# Editing an antibody Fv against a Neisseria c-type cytochrome

The binder covers a surface of this Neisseria c-type cytochrome that runs from the charged N-terminal helix, across an alanine-rich helical face, to nonpolar loops nearby. All structures and binding changes described here are calculated, and none is measured.

Target: MPLTAEEEAKVKAGPSKASNKEDQIKLGKAVYNANCMACHGAEGKGVEGAFPPLANSDYLKADPKRGIHAILKGLSGKITVNGKEYNSVMPAVALNDEDTANVLTYILNSFNNGGGQIHAADVAKERGK

Starting Fv: VH: QVQLVQSGGGVVQPGRSLKLSCLASGYLSSWSKMNWVKQRPGRGLEWIGRILFLYEITHYNQDFKDRFTISRDKSKNTLYLQMNSLRPEDTAVYYCARIFAYYLYDWGQGTLVTVSS VL: DIQMTQSPSTLSASVGDRVTITCKASENIYNVLSWYQQKPGKAPKLLIYGASRLQTGVPSRFSGSGSGTDFTLTISSLQPDDFATYYCGQLFDVPITFGQGTKVEVK

The predicted pose of the binder on its target:
């Protein structure tokens, strides 16, 4: 379902730009709670057979760009996460580059994923492809 | 562009149940979250909970989760609030409202519920 | 839970006055703050989003400012249509919470 022009403007307006990784994590948690938590859970555990875990995710750890692509374009088809198959559809999530970077940085630094930082420029580069 | 039209209120006795309805018309994006908000007379706004329409996943304010249930009817694009074991303090106007991104953007007209013996 | 505290609770004002309402969050919510107007018997209406951005159709005499924990709604020159109750609300974290409201009434 595409966004209206007014909804697109509100997405672009987003929260404040993060000035450091710690702000990205805090702002990213707000983005997560608003857009991701309903399916993936407060602890990122997902639901076996339905919604893959974001916690300790071998899928995301192998290539953080997978997180960017999932948000920008959605996911469909079979994937394997931590040895289990998932074949649900994840629709694209209507987030600007800053919000996408913040939520992925939150995910990488939460849920036992080993850290990392995604910049808005990284998201912009992948959106341009 | 979304219009929210509410129905189902009224006067009920304590201990009884009531189901409120909120019909969404117009264009509703799949990432919209529908909410119920309570406003007692002379009191402020209190968030009850929300449902993500796409997957029917609910989140509740802990103060309400024991007695109130949020659901939807996919075929009618309708949001429901089931209120059980009603008490006099549940007397309020109940609003449905749509969150998109970070804002309560569209509001229904409100439904008055009066719980009185 | 993030607690939102508005002041004042009631404000008496005349047409033409500059009106200022404050809202304080119990923790940093960045700019994820909205202001709503409610007239008797009506639903709340979004005025300001993102702390400082005017919603479509809202007169330019309304403005919002602040970030972090301290936020302000200003009406530069009060008009008869502006006598109402105003609420701040945060959607930064669940549960969603609102200030207790500020009633702007005729002096």
């Amino acid at each position: 379902m595409p966004l209206t022009a007014e909804e697109e403007a509100k997405v672009k307006a987003g929260p404040s730009k993060a000035s450091n990784k710690e702000d990205q994590i805090k702002l990213g948690k707000a983005v997560y709670n608003a857009n991701c938590m309903a399916c993936h859970g407060a602890e990122g555990k997902g639901v076996e057979g339905a919604f893959p875990p974001l916690a300790n995710s071998d899928y995301l750890k192998a290539d953080p760009k997978r997180g960017i692509h999932a948000i920008l374009k959605g996911l469909s088809g079979k994937i394997t996460v931590n040895g289990k198959e998932y074949n649900s559809v994840m629709p694209a999530v209507a987030l600007n580059d800053e919000d996408t970077a913040n939520v992925l940085t939150y995910i990488l630094n939460s849920f036992n994923n080993g850290g990392g930082q995604i910049h808005a420029a990284d998201v912009a580069k992948e959106r341009g492809k | 562009q979304v219009q929210l039209v509410q129905s189902g209120g009224g006067v009920v006795q304590p201990g009884r149940s009531l189901k409120l309805s909120c019909l969404a018309s117009g264009y509703l994006s799949s990432w919209s979250k529908m909410n119920w908000v309570k406003q007692r007379p002379g009191r402020g706004l209190e968030w009850i909970g929300r449902i993500l329409f796409l997957y029917e996943i609910t989140h509740y304010n802990q103060d309400f989760k024991d007695r109130f249930t949020i659901s939807r009817d996919k075929s009618k694009n309708t949001l429901y609030l089931q209120m059980n074991s009603l008490r006099p303090e549940d007397t309020a106007v109940y609003y449905c409202a749509r969150i998109f991104a970070y804002y309560l953007y569209d509001w229904g007209q409100g439904t008055l519920v009066t719980v009185s013996s | 839970d993030i607690q939102m505290t508005q002041s004042p609770s009631t404000l008496s004002a005349s047409v033409g006055d500059r009106v200022t309402i404050t809202c304080k969050a119990s923790e940093n919510i960045y700019n994820v703050l909205s202001w709503y107007q409610q007239k008797p018997g009506k639903a709340p209406k979004l005025l300001i989003y993102g702390a400082s951005r005017l919603q479509t159709g809202v007169p330019s005499r309304f403005s919002g400012s602040g970030s972090g924990t301290d936020f302000t709604l200003t009406i530069s020159s009060l008009q008869p249509d502006d006598f109402a109750t105003y609420y701040c609300g945060q959607l930064f974290d669940v549960p969603i919470t609102f200030g207790q409201g500020t009633k702007v009434e005729v002096k």

H: and L: mark the binder's heavy and light chains, and residues without a prefix are the target's. Numbering is sequential along each chain. Each mutant is built on, and compared with, the best design so far.

## 1. H:S29T and L:Y30E

This mutant shows a large predicted loss. H:S29 in CDR-H1 only grazes M1, L3 and E7, while L:Y30 in CDR-L1 lies against D23, K26 and L27 and hydrogen-bonds to D23. The mutant cannot be placed reliably, so its contacts are unknown. Trading a ring for a negative charge beside D23 may be costly, but either edit could be responsible.

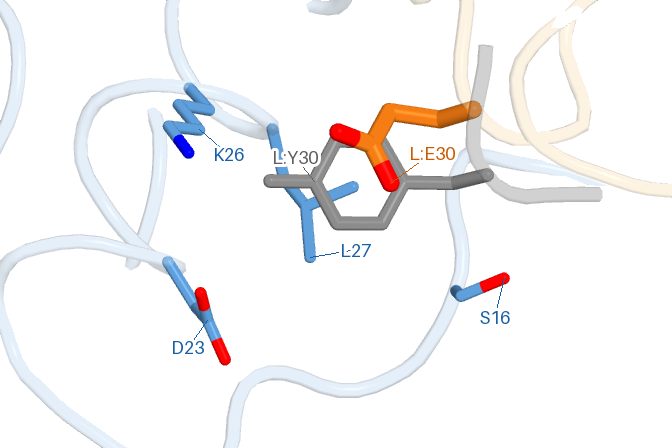
L:Y30E near S16, D23, K26 and L27, with the old side chain gray, the new one orange and target residues blue. In every panel, a dashed line is a polar contact in that particular model; the text follows the consensus of the predictions, so the two can differ.

## 2. L:D93P

Computed binding goes down. L:D93 in CDR-L3 hydrogen-bonds to N33, which proline merely brushes, and L:Y30 also loses its hold on D23. Proline has no polar side-chain group and restricts the backbone, and either could account for the loss.

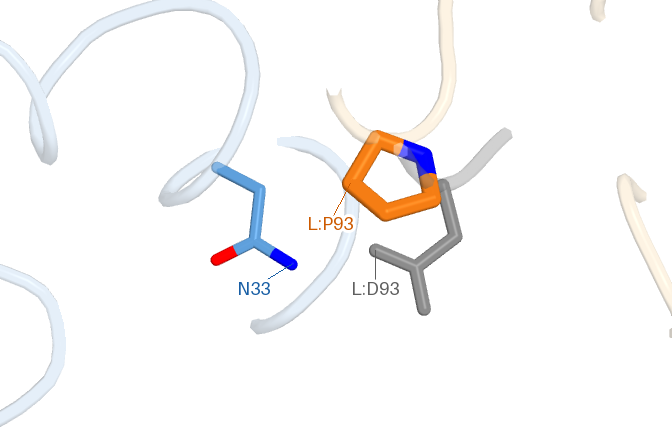
L:D93P beside N33.

## 3. H:S30P and L:Y30F

The pair gives a predicted gain and is carried forward. Phenylalanine at L:30 gives up the hydrogen bond to D23 but still rests against D23, K26 and L27, suggesting that the hydroxyl is dispensable. Proline at H:30 in CDR-H1 drops serine's contact with M1. Elsewhere, H:L52 reaches A38, H:I57 reaches F51 and H:F100 reaches K10, while H:Y27 and H:W31 lose hydrogen bonds to the target backbone. Neither edit can be credited alone.

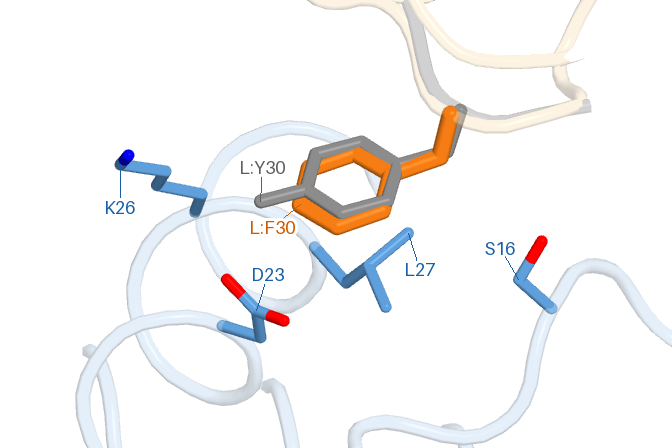
L:Y30F with S16, D23, K26 and L27.

## 4. L:F92L

The mutant is predicted to bind more weakly. L:F92 in CDR-L3 spans K26, L27 and A30 here, whereas leucine reaches only A30. The smaller side chain probably covers this helix less well, and a new salt bridge from L:E27 to K26 does not make up the difference.

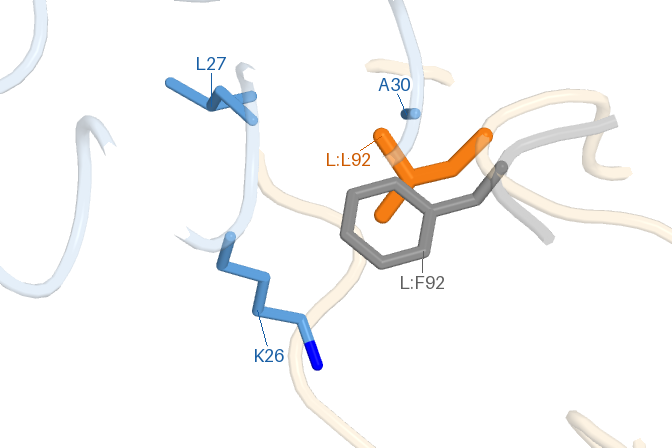
L:F92L against K26, L27 and A30.

## 5. L:F30H and L:Y49E

Together these edits bring a predicted loss. The more polar histidine keeps K26 and L27 but leaves D23. At framework position L:49, a ring lying against K10 gives way to a salt bridge with it. Meanwhile, L:Q55 loses its hydrogen bonds to E6 and K10, and H:Y105 its bond to E6, which may outweigh the new charge pair.

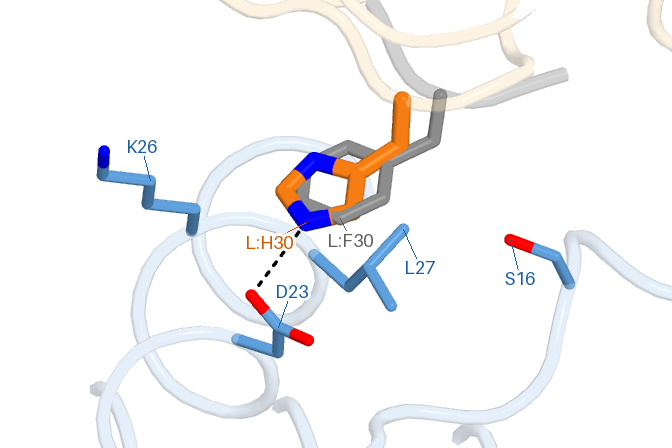
L:F30H with S16, D23, K26 and L27.

## 6. H:Y102R and L:V94T

Computed binding drops with this pair. H:Y102 in CDR-H3 covers a nonpolar patch of P15, A30, V31 and A34. Arginine keeps only P15, although it adds a salt bridge to D99. In CDR-L3, the polar threonine gives up L:V94's contact with M37. Both edits uncover nonpolar surface, a plausible shared cause.

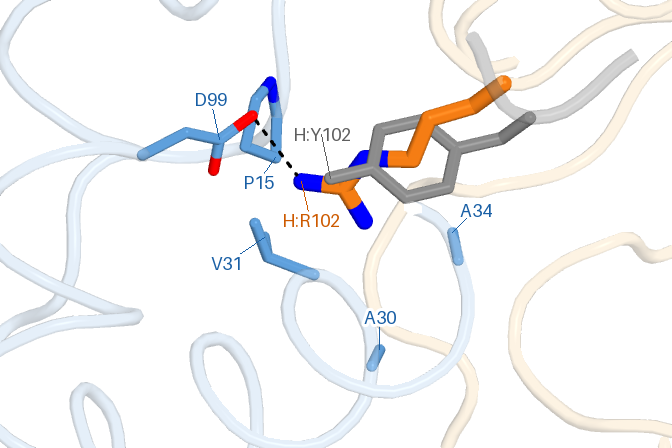
H:Y102R among P15, A30, V31, A34 and D99.

## 7. H:I57V and L:Y49W

Predicted binding is essentially unchanged, and the edits are not kept. Shortening H:I57 in CDR-H2 retains A38 but loses C39 and F51. The larger ring at L:49 stays on K10 and extends to A13. The effects may cancel, or both may be small.

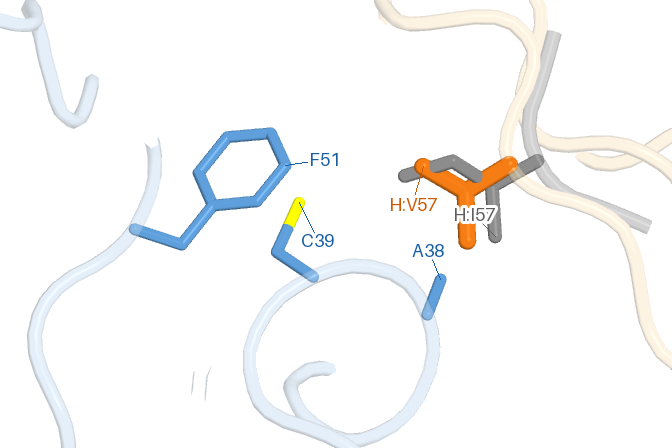
H:I57V next to A38, C39 and F51.

## 8. H:Y55W

This single edit gives a predicted loss. H:Y55 in CDR-H2 sits against C39 and F51 and hydrogen-bonds to the backbone of V89. Tryptophan touches C39, F51, V89 and P91 but makes no such bond, and H:W31 loses P91. Broader contact apparently cannot replace tyrosine's particular fit.

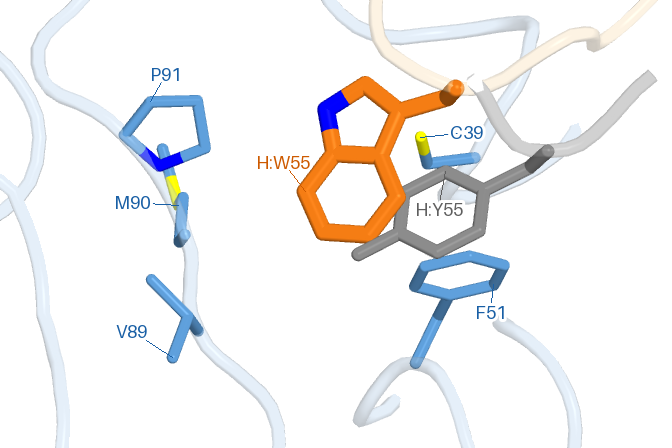
H:Y55W with C39, F51, V89, M90 and P91.

## 9. H:F100M and L:T56S

Weaker binding is predicted for this mutant. H:F100 in CDR-H3 lies across L3, E7 and K10, but the flexible methionine keeps only E7. In CDR-L2, serine fails to hold L:T56's hydrogen bond to E6. Both edits thin the contact with the N-terminal helix, so either may contribute.

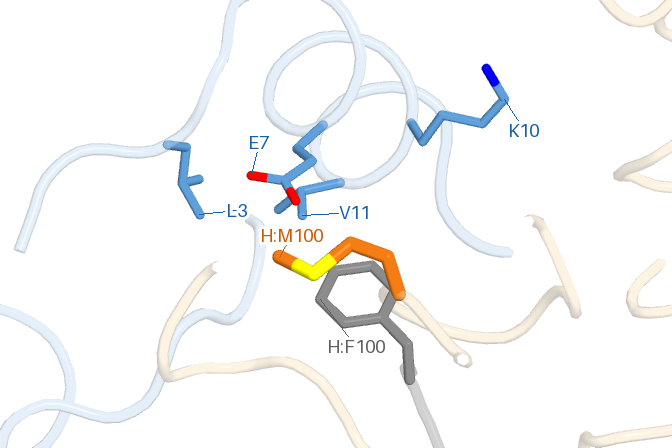
H:F100M near L3, E7, K10 and V11.

## 10. H:R98Y and L:V94I

Here computed binding goes down. Tyrosine reduces the salt bridge between H:R98 in CDR-H3 and E7 to a neutral hydrogen bond. Isoleucine at L:94, though larger than valine, makes only glancing contact with M37. The lost charge pair is a likely cause, but it is not tested alone.

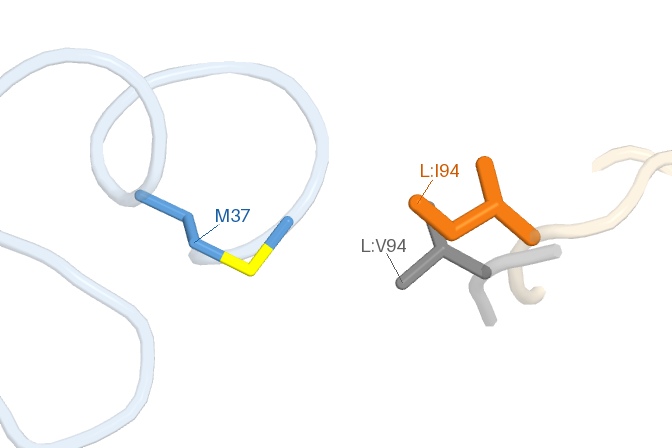
L:V94I beside M37.

## 11. H:Y55I and L:T56Y

The result is a predicted loss. Isoleucine at H:55 just skims C39, giving up F51 and the hydrogen bond to V89. Tyrosine at L:56 finds no stable contact in place of threonine's bond to E6, and L:Q55 lets go of E6 too. The loss could come from either site.

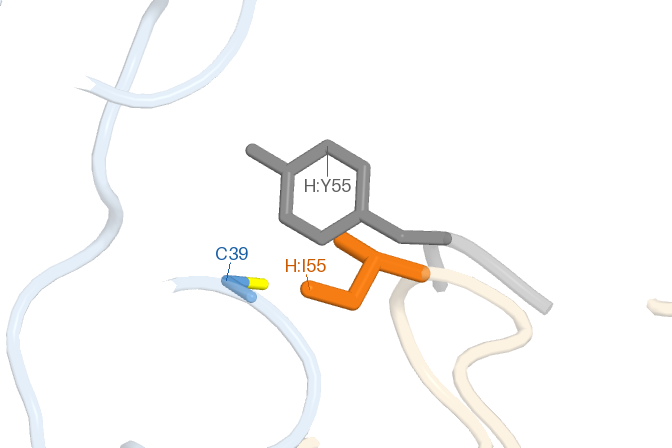
H:Y55I near C39, with the old binder laid onto the new pose.

## 12. H:A101Q

The mutant is predicted to bind more tightly and becomes the best design so far. H:A101 in CDR-H3 hardly reaches A34, while the longer glutamine extends to V11. It seems to fill space that alanine leaves open, and the gain comes even though L:F92 loses L27.

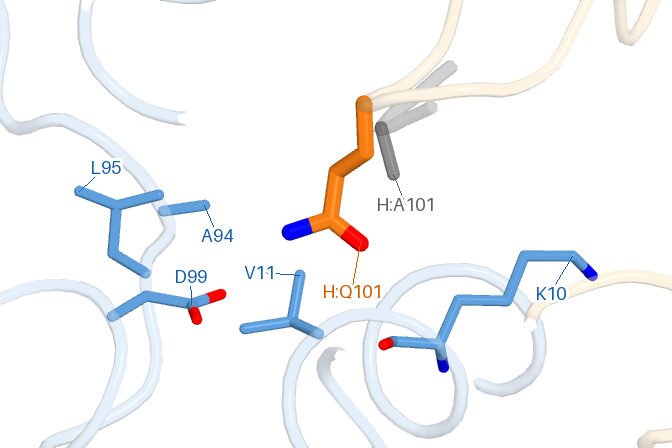
H:A101Q among K10, V11, A94, L95 and D99.

## 13. L:N31K and L:V32F

Computed binding goes up, and both CDR-L1 edits are kept. L:N31 touches P15 and S16 and hydrogen-bonds to S16, whereas lysine holds S16 only through its own backbone. L:V32 only grazes P15, but phenylalanine covers P15, L27 and A30. H:Y102 leaves A30 and gains a hydrogen bond to D99. The added nonpolar cover is a likely explanation, though the edits are not separated.

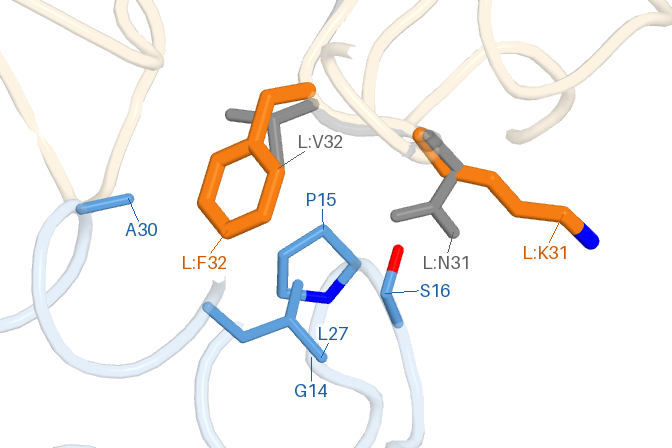
L:N31K and L:V32F with G14, P15, S16, L27 and A30.

## 14. H:Y55P and H:I99E

This pair produces a large predicted loss. Proline at H:55 touches A38 and C39 but loses F51 and the hydrogen bond to V89. Position H:99 in CDR-H3 has no lasting target contact before or after, so any effect of the glutamate is probably indirect.

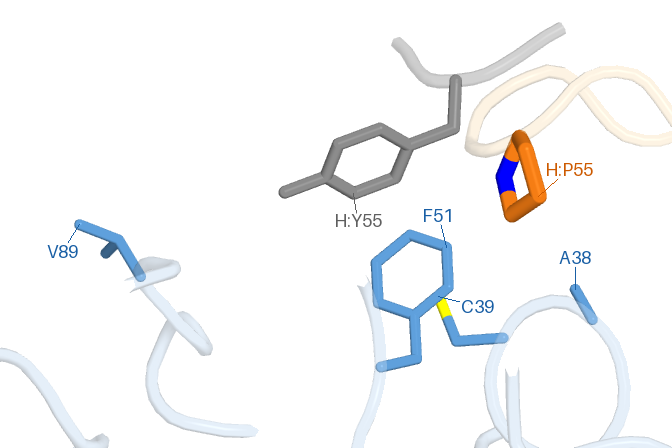
H:Y55P with A38, C39, F51 and V89.

## 15. H:Y55P

Computed binding falls sharply with this edit alone, so the glutamate is not needed to explain the previous loss. Of tyrosine's partners, proline keeps only C39. Further away, H:Q101 loses a hydrogen bond to the backbone of A94 and H:Y105 loses its bond to E6, suggesting that the disturbance spreads beyond CDR-H2.

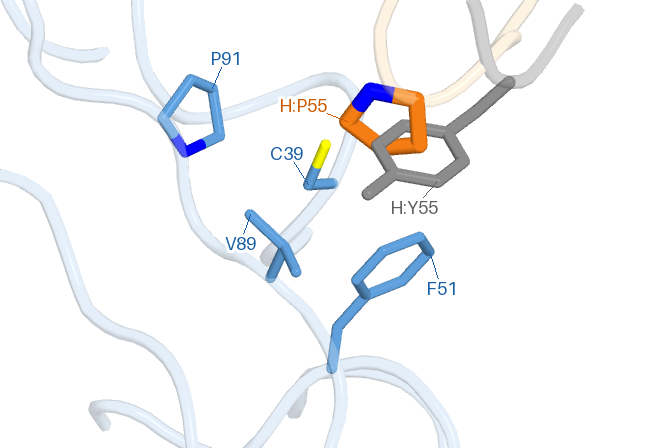
H:Y55P near C39, F51, V89 and P91.

## 16. H:Y55P and L:Q55H

The mutant is predicted to bind far more weakly. Histidine at L:55 in CDR-L2 keeps glutamine's hydrogen bond to K10 but not the one to E6. Proline touches both C39 and F51 this time, so contact with them is evidently not enough. The V89 bond is missing with every replacement of H:Y55, and proline's rigid backbone may add to that cost.

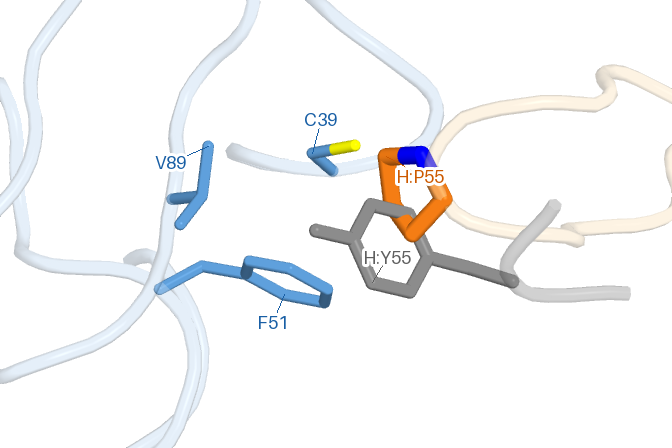
H:Y55P against C39, F51 and V89.

## The best design

Mutant 13 is the best overall, with a large predicted gain over the start and a confidently modelled interface. It carries H:S30P, H:A101Q, L:Y30F, L:N31K and L:V32F.

Final Fv: VH: QVQLVQSGGGVVQPGRSLKLSCLASGYLSPWSKMNWVKQRPGRGLEWIGRILFLYEITHYNQDFKDRFTISRDKSKNTLYLQMNSLRPEDTAVYYCARIFQYYLYDWGQGTLVTVSS VL: DIQMTQSPSTLSASVGDRVTITCKASENIFKFLSWYQQKPGKAPKLLIYGASRLQTGVPSRFSGSGSGTDFTLTISSLQPDDFATYYCGQLFDVPITFGQGTKVEVK

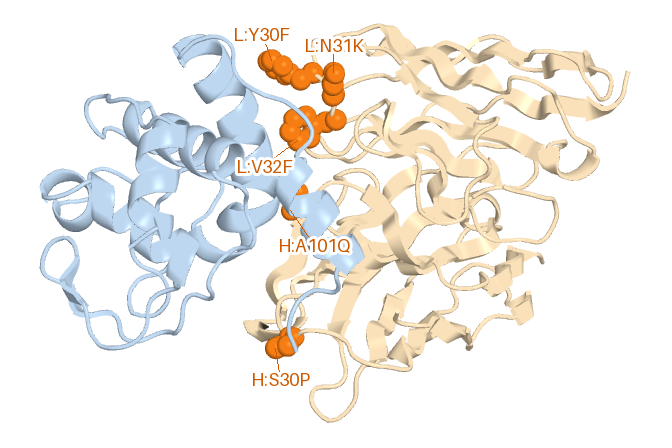
The whole final complex, with the target pale blue, the binder pale orange and side chains that differ from the start as orange spheres.

## What this target wants

The predictions favor aromatic cover on the target's nonpolar patches. Single edits support tyrosine at H:55, which meets C39 and F51 while bonding to the V89 backbone, and phenylalanine at L:92 over A30. Paired edits suggest, less firmly, phenylalanine at L:30 and L:32 around L27, tyrosine at H:102 over P15, V31 and A34, phenylalanine at H:100 along the N-terminal helix, and valine at L:94 against M37.

Polar side chains are favored where they have a well-placed partner. Glutamine at H:101 reaches V11 and the A94 backbone, and aspartate at L:93 bonds to N33. On the charged helix, the best design pairs H:R98 with E7, H:Y105 and L:T56 with E6, and L:Q55 with E6 and K10.

The predictions argue against replacing H:Y55, above all with proline, and against proline at L:93 or leucine at L:92. They also disfavor trading an interface ring for a charge: mutants that do so at L:30, L:49 or H:102, each alongside another edit, show predicted losses even where a new salt bridge forms.